# Nanobody substitutions against a Halomonas elongata enzyme

The target is the putative glutathione-dependent formaldehyde-activating enzyme from Halomonas elongata.

Target sequence: MLLEGSCHCGAVRFRVVSPHPYPFNRCYCSICRKTAGGGGYAINLSGDADTLVVHGAEHTSIYQAEIDGLTSPGERHFCSRCASALWVFDPRWPELVHPFASAIDSDLPRPPERVHLMLENKPDWVEIESREQDRCFAGYPDESIAEWHARLGLEEG

Starting nanobody, numbered sequentially along its chain: EVQLVESGGGLVQAGGSLRLFCAASGFTFRSYAMAWLRQAPGKRREWVATISTKGFTYYADSVKDRFTISRDNAKNTVSLQMNSLKPEDTAIYFCARVLRDWFPADYWGQGTQVTVSS

All structures and binding effects here come from computation rather than measurement.

## S52L

Problem: What's S52L likely to do to binding?

Solution: Likely diminish it greatly. The binder's S52, in CDR2, rests against target P94. With leucine, no reliable bound pose emerges, which suggests there is little spare room.

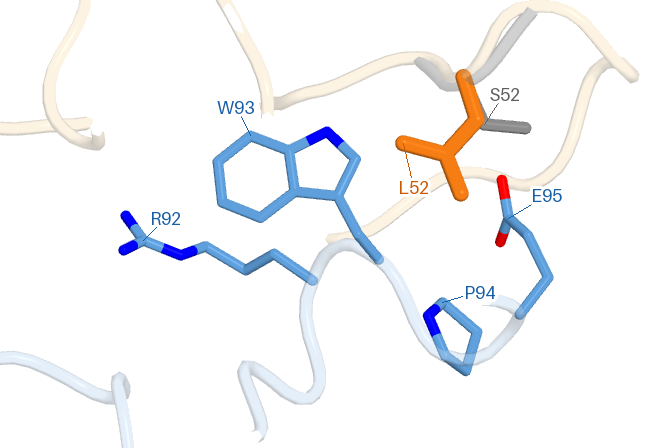
S52L near target R92, W93, P94 and E95 (blue), with the old binder overlaid on the new pose, the old side chain gray and the new one orange. These views use one predicted model apiece and draw its polar contacts as dashes; only those that persist from model to model count as bonds in the text.

## F56R

Problem: Is F56R deleterious to binding of the target?

Solution: No; it is predicted to be advantageous. Neither side chain at this CDR2 position touches the target consistently here, so contacts don't explain the gain. This mutant becomes the running best.

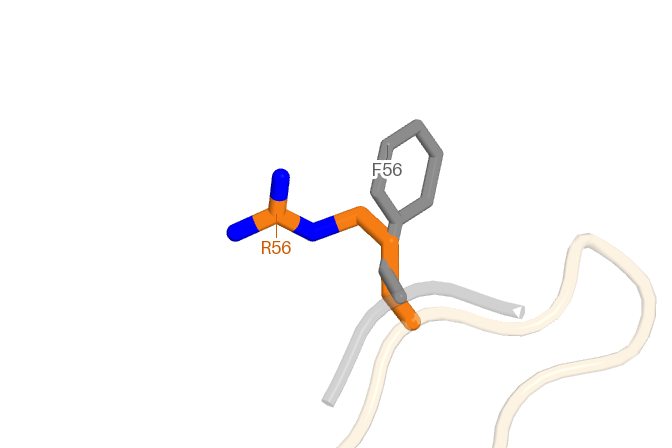
F56R, with no target residue close enough to draw.

## A105L

Problem: A105L: keep or toss, binding-wise?

Solution: Either; predicted binding is about the same. Neither alanine nor leucine at this CDR3 position steadily engages the target, though some contacts shift elsewhere. The running best retains alanine.

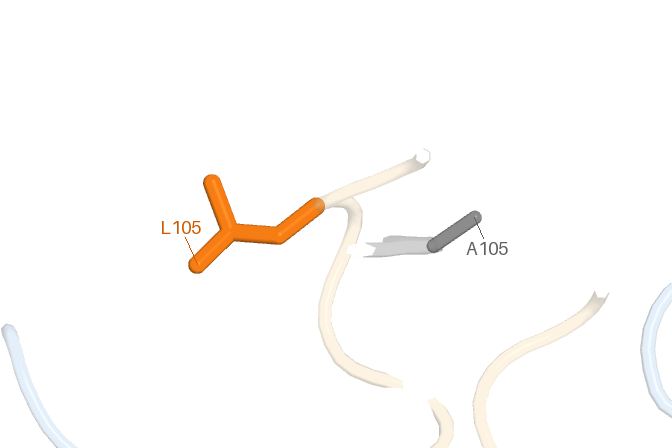
A105L, with no target residue within drawing range.

## T50N

Problem: For binding to the target, is the T50N mutant an upgrade or a downgrade?

Solution: A large predicted downgrade. In CDR2, T50 lies against target P94. Asparagine preserves that contact and adds hydrogen bonds to the target backbone at P91 and R92. Burying a larger polar group may cost more than those bonds repay, and the substitution is dropped.

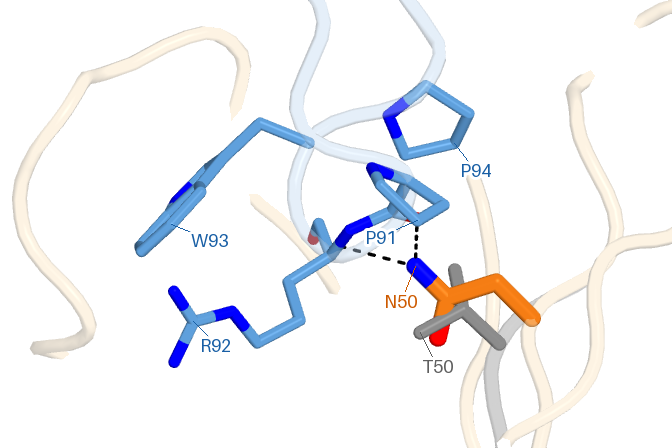
T50N beside target P91, R92, W93 and P94.

## A33E

Problem: What's A33E likely to do to binding?

Solution: Likely diminish it sharply. The methyl group of A33, in CDR1, touches target P94, and the glutamate mutant has no convincing pose. A long, charged side chain probably suits this nonpolar contact poorly, so alanine stays.

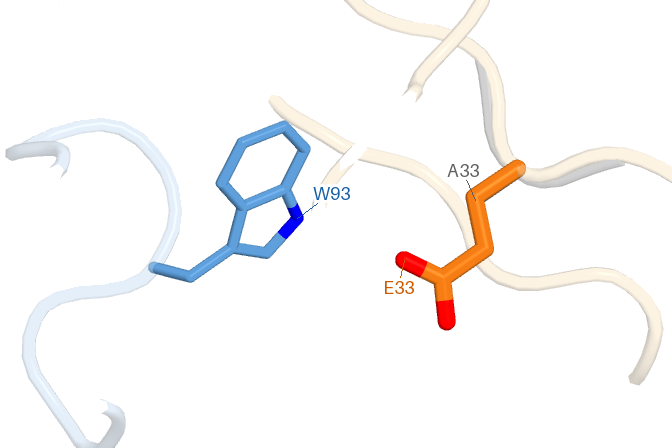
A33E near target W93, with the old binder overlaid on the new pose.

## S52Q

Problem: Is S52Q deleterious to binding?

Solution: Yes, severely so in the prediction. Serine's contact with target P94 gives way to a complex that cannot be modelled reliably. Polar glutamine fares like nonpolar leucine, pointing to size as the trouble.

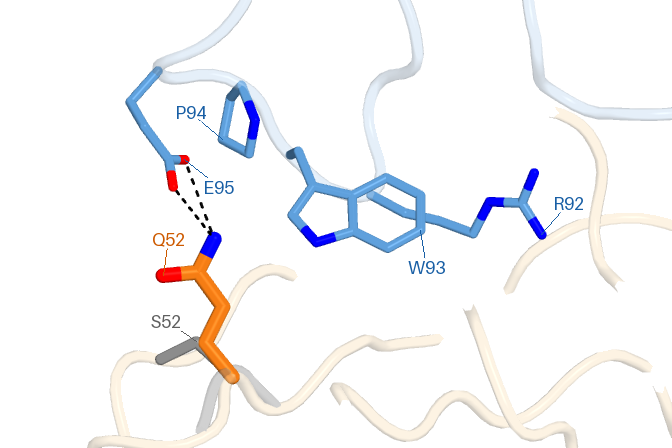
S52Q near target R92, W93, P94 and E95, with the old binder superimposed.

## T50S

Problem: T50S: keep or toss, binding-wise?

Solution: Keep; predicted binding improves. Serine still touches target P94 and gains a hydrogen bond to the backbone of target P91, while binder D101 gains one to the backbone of target A146. Asparagine also reached P91, so serine's advantage may be making that bond with less bulk. This is the new running best.

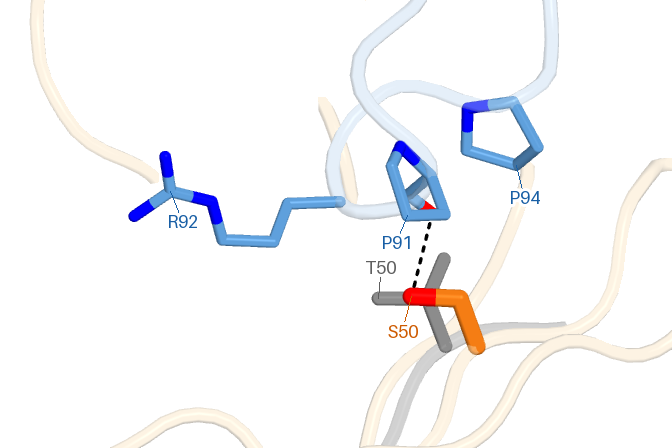
T50S beside target P91, R92 and P94.

## T53R

Problem: For binding, is the T53R mutant an upgrade or a downgrade?

Solution: Probably a downgrade, as modelled. T53, in CDR2, hydrogen-bonds to target E95 through both backbone and side chain. Arginine retains the backbone bond and forms salt bridges with target D50 and E95, but binder K54 loses its own bridge to D50. The new charge pairs may not cover those losses, so threonine stays.

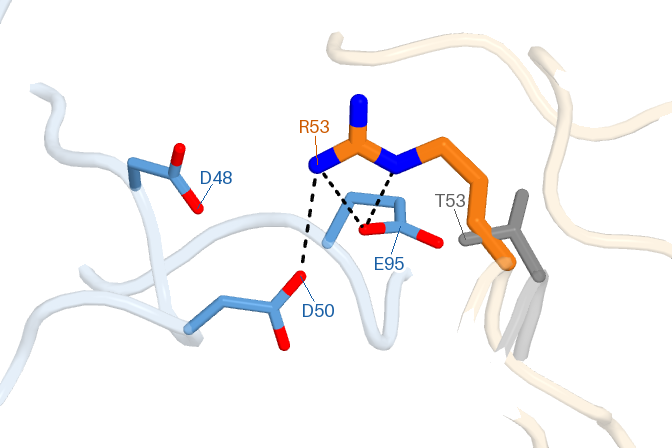
T53R with target D48, D50 and E95.

## Y58I and F103S

Problem: What are Y58I and F103S together likely to do to binding?

Solution: Likely diminish it greatly. In the running best, Y58 of CDR2 lies across target F89, P91 and P94, and F103 of CDR3 meets target S144. Removing both rings leaves no dependable pose, although neither substitution can be blamed alone.

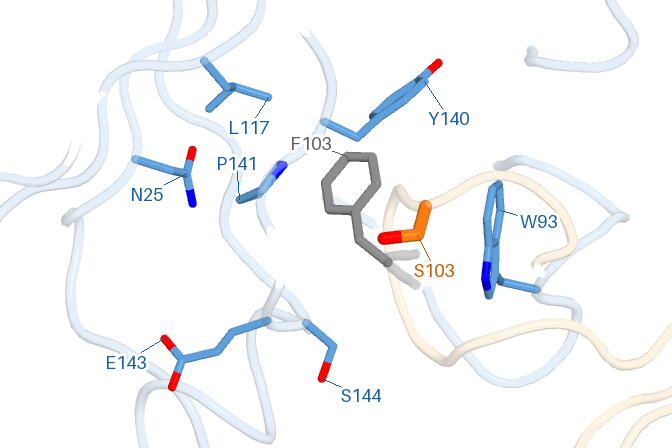
F103S amid target residues including W93, Y140 and S144.

## S50L and F103H

Problem: Is the pairing of S50L and F103H deleterious to binding?

Solution: Yes, it is predicted to be highly deleterious. No credible pose remains. Leucine lacks the hydroxyl that bonds to target P91 and may crowd P94, while histidine replaces the ring touching target S144. Their effects cannot be separated here.

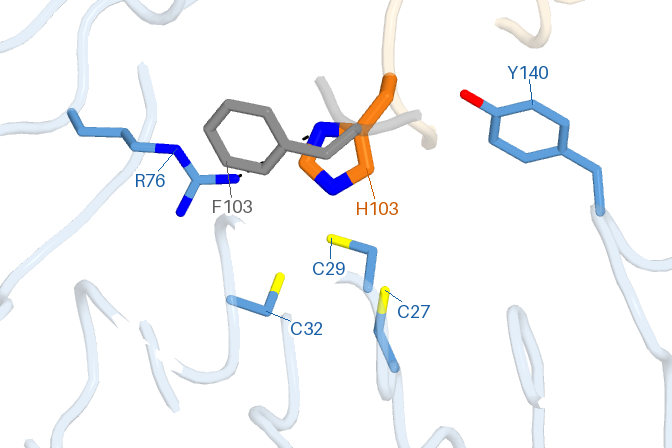
F103H near target C27, C29, C32, R76 and Y140, with the old binder overlaid on the new pose.

## L99P and F103A

Problem: L99P with F103A: keep or toss?

Solution: Keep; binding is expected to improve. In CDR3, position 99 only grazes target W93 before and after. Position 103 trades its contact with target S144 for a backbone hydrogen bond to W93, while binder D101 loses its own bond to W93. Proline may stiffen the loop and alanine may let it settle, but the credit belongs to the pair. Both enter the running best.

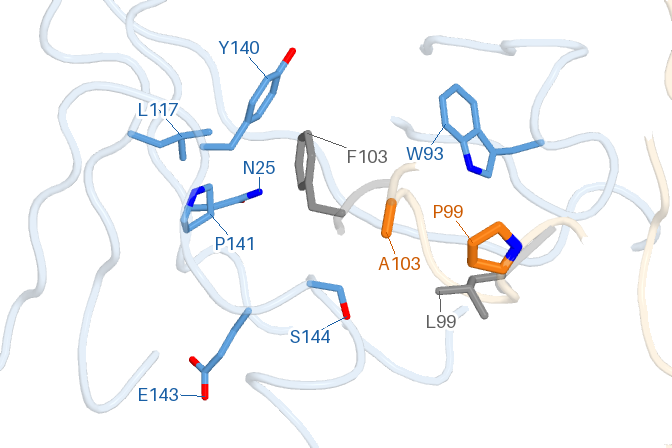
L99P and F103A with target residues including W93, Y140 and S144.

## D101T

Problem: For binding, is the D101T mutant an upgrade or a downgrade?

Solution: A predicted downgrade. D101, in CDR3, hydrogen-bonds to target S144 and touches A146, though it sits near the like charge of target E147. Threonine removes that repulsion and makes a backbone bond to target W93, but gives up the S144 bond and A146 contact. Binder K54 also loses its salt bridge to target D50. Aspartate seems worth its electrostatic cost, and it stays.

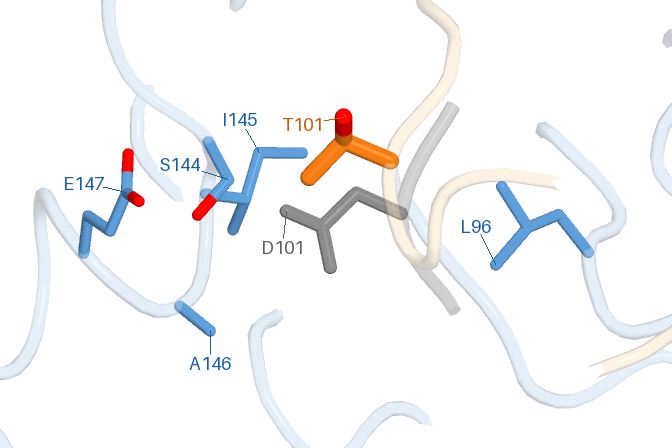
D101T beside target L96, S144, I145, A146 and E147.

## A105R

Problem: What's A105R likely to do to binding?

Solution: Likely diminish it slightly. Where alanine had no lasting contact, arginine forms a salt bridge with target E147. However, binder D101 swaps its bond to target S144 for bonds to the nearby target backbone, and binder W102 loses its packing against target H98. These shifts may outweigh the bridge, and arginine is dropped.

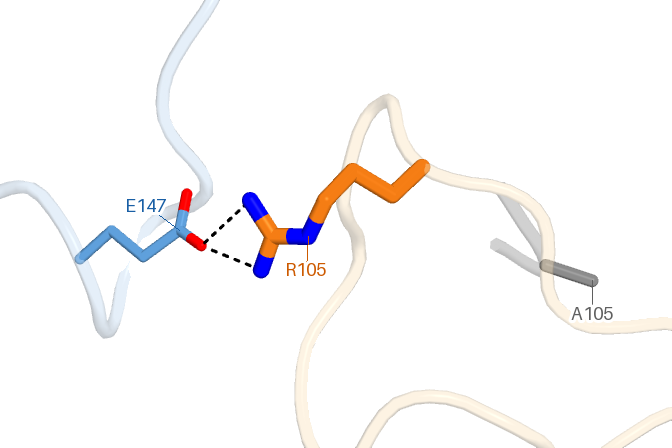
A105R near target E147, with the old binder superimposed.

## A105Y

Problem: Is A105Y deleterious to binding of the target?

Solution: No; it is computed to be slightly advantageous. Unlike alanine, tyrosine lies against target R92 and W93 and hydrogen-bonds to the R92 backbone. A ring with a polar tip appears to supply what leucine and arginine could not. Y105 joins the running best.

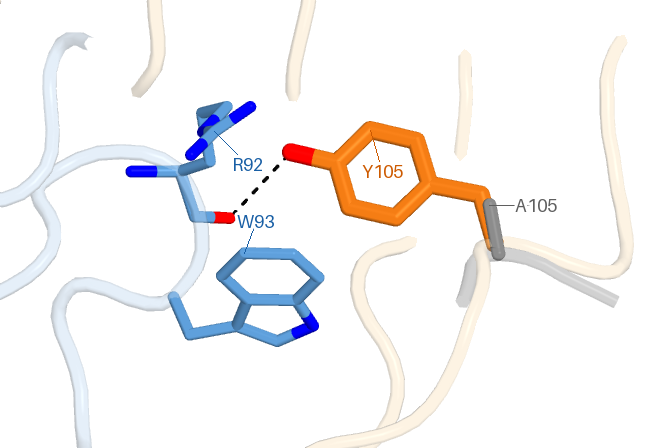
A105Y beside target R92 and W93.

## Y58F

Problem: Y58F: keep or toss, binding-wise?

Solution: Either; modelled binding is essentially unaffected. Phenylalanine covers target F89, P91 and P94 as tyrosine does, suggesting that the ring matters more than the hydroxyl. Binder R56 loses a salt bridge it has by now formed with target D50, and binder Y105 loses its packing against target R92, at little apparent cost. The running best retains Y58.

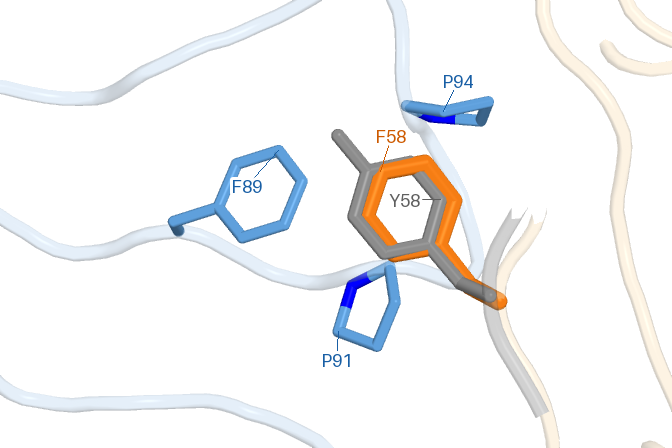
Y58F against target F89, P91 and P94.

## S50K

Problem: For binding, is the S50K mutant an upgrade or a downgrade?

Solution: A steep predicted downgrade. Serine fits against target P91 and P94, whereas lysine leaves the binder without a trustworthy placement. Its length and charge are probably too much for this space.

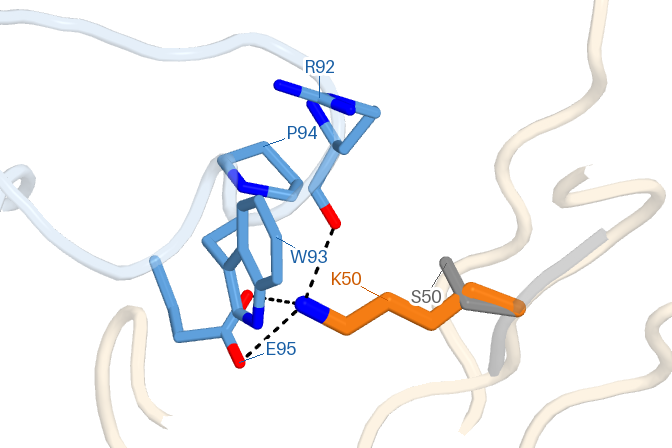
S50K near target R92, W93, P94 and E95, with the old binder superimposed.

## Y58V and W102F

Problem: What are Y58V and W102F together likely to do to binding?

Solution: Likely diminish it. Valine still touches target F89 and P91 but no longer reaches P94. In CDR3, phenylalanine keeps tryptophan's contacts with target W93 and H98 using a smaller ring. Either substitution could be thinning the packing, and neither is carried forward.

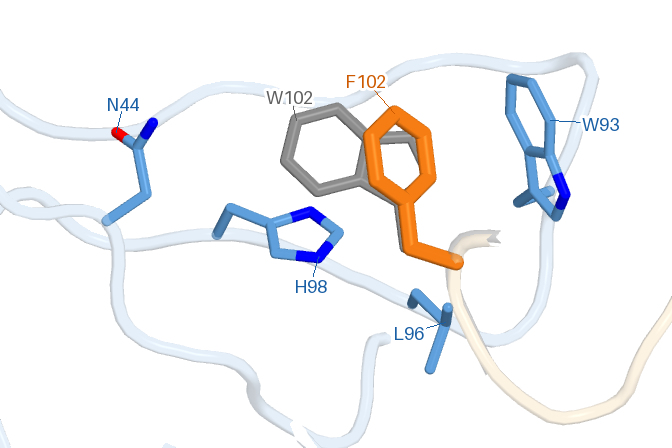
W102F with target N44, W93, L96 and H98.

## The overall best design

The best design carries T50S, F56R, L99P, F103A and A105Y. It is predicted to bind far better than the starting nanobody, and its interface is modelled with confidence.

Final sequence: EVQLVESGGGLVQAGGSLRLFCAASGFTFRSYAMAWLRQAPGKRREWVASISTKGRTYYADSVKDRFTISRDNAKNTVSLQMNSLKPEDTAIYFCARVPRDWAPYDYWGQGTQVTVSS

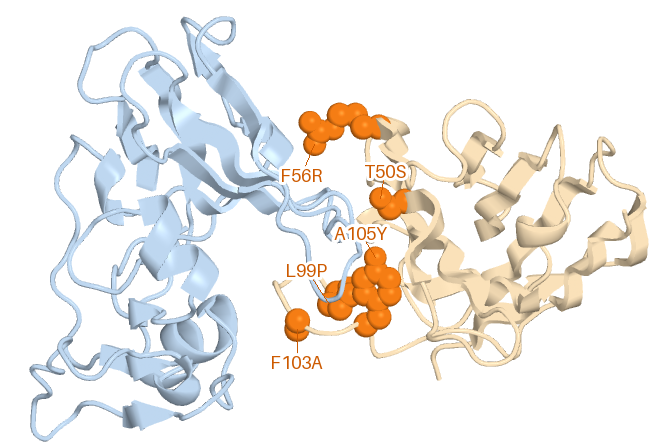
The final complex, with the target pale blue, the binder pale orange and the side chains that differ from the start as orange spheres.

## What this target wants from a binder

The predictions favor a close fit around the target loop from P91 to E95. Small binder residues A33, S50 and S52 surround target P94, and binder T53 hydrogen-bonds to target E95. Binder aromatics provide broader packing: framework W47 covers target P73, P91 and R92, while either tyrosine or phenylalanine at 58 covers target F89, P91 and P94. Arginine is favored over phenylalanine at binder position 56, and it pairs with target D50 in the final model.

In CDR3, the predictions favor P99 and A103 together, with D101 bonded to target S144 and W102 against target W93 and H98. Tyrosine at 105 adds a little beside target R92 and W93.

Above all, they argue against larger side chains at binder positions 33, 50 and 52. Removing the ring at 58 also looks risky, though it is only tested alongside other substitutions. Extra hydrogen bonds or salt bridges alone are not enough: T50N, A105R and probably T53R each add some and still weaken predicted binding.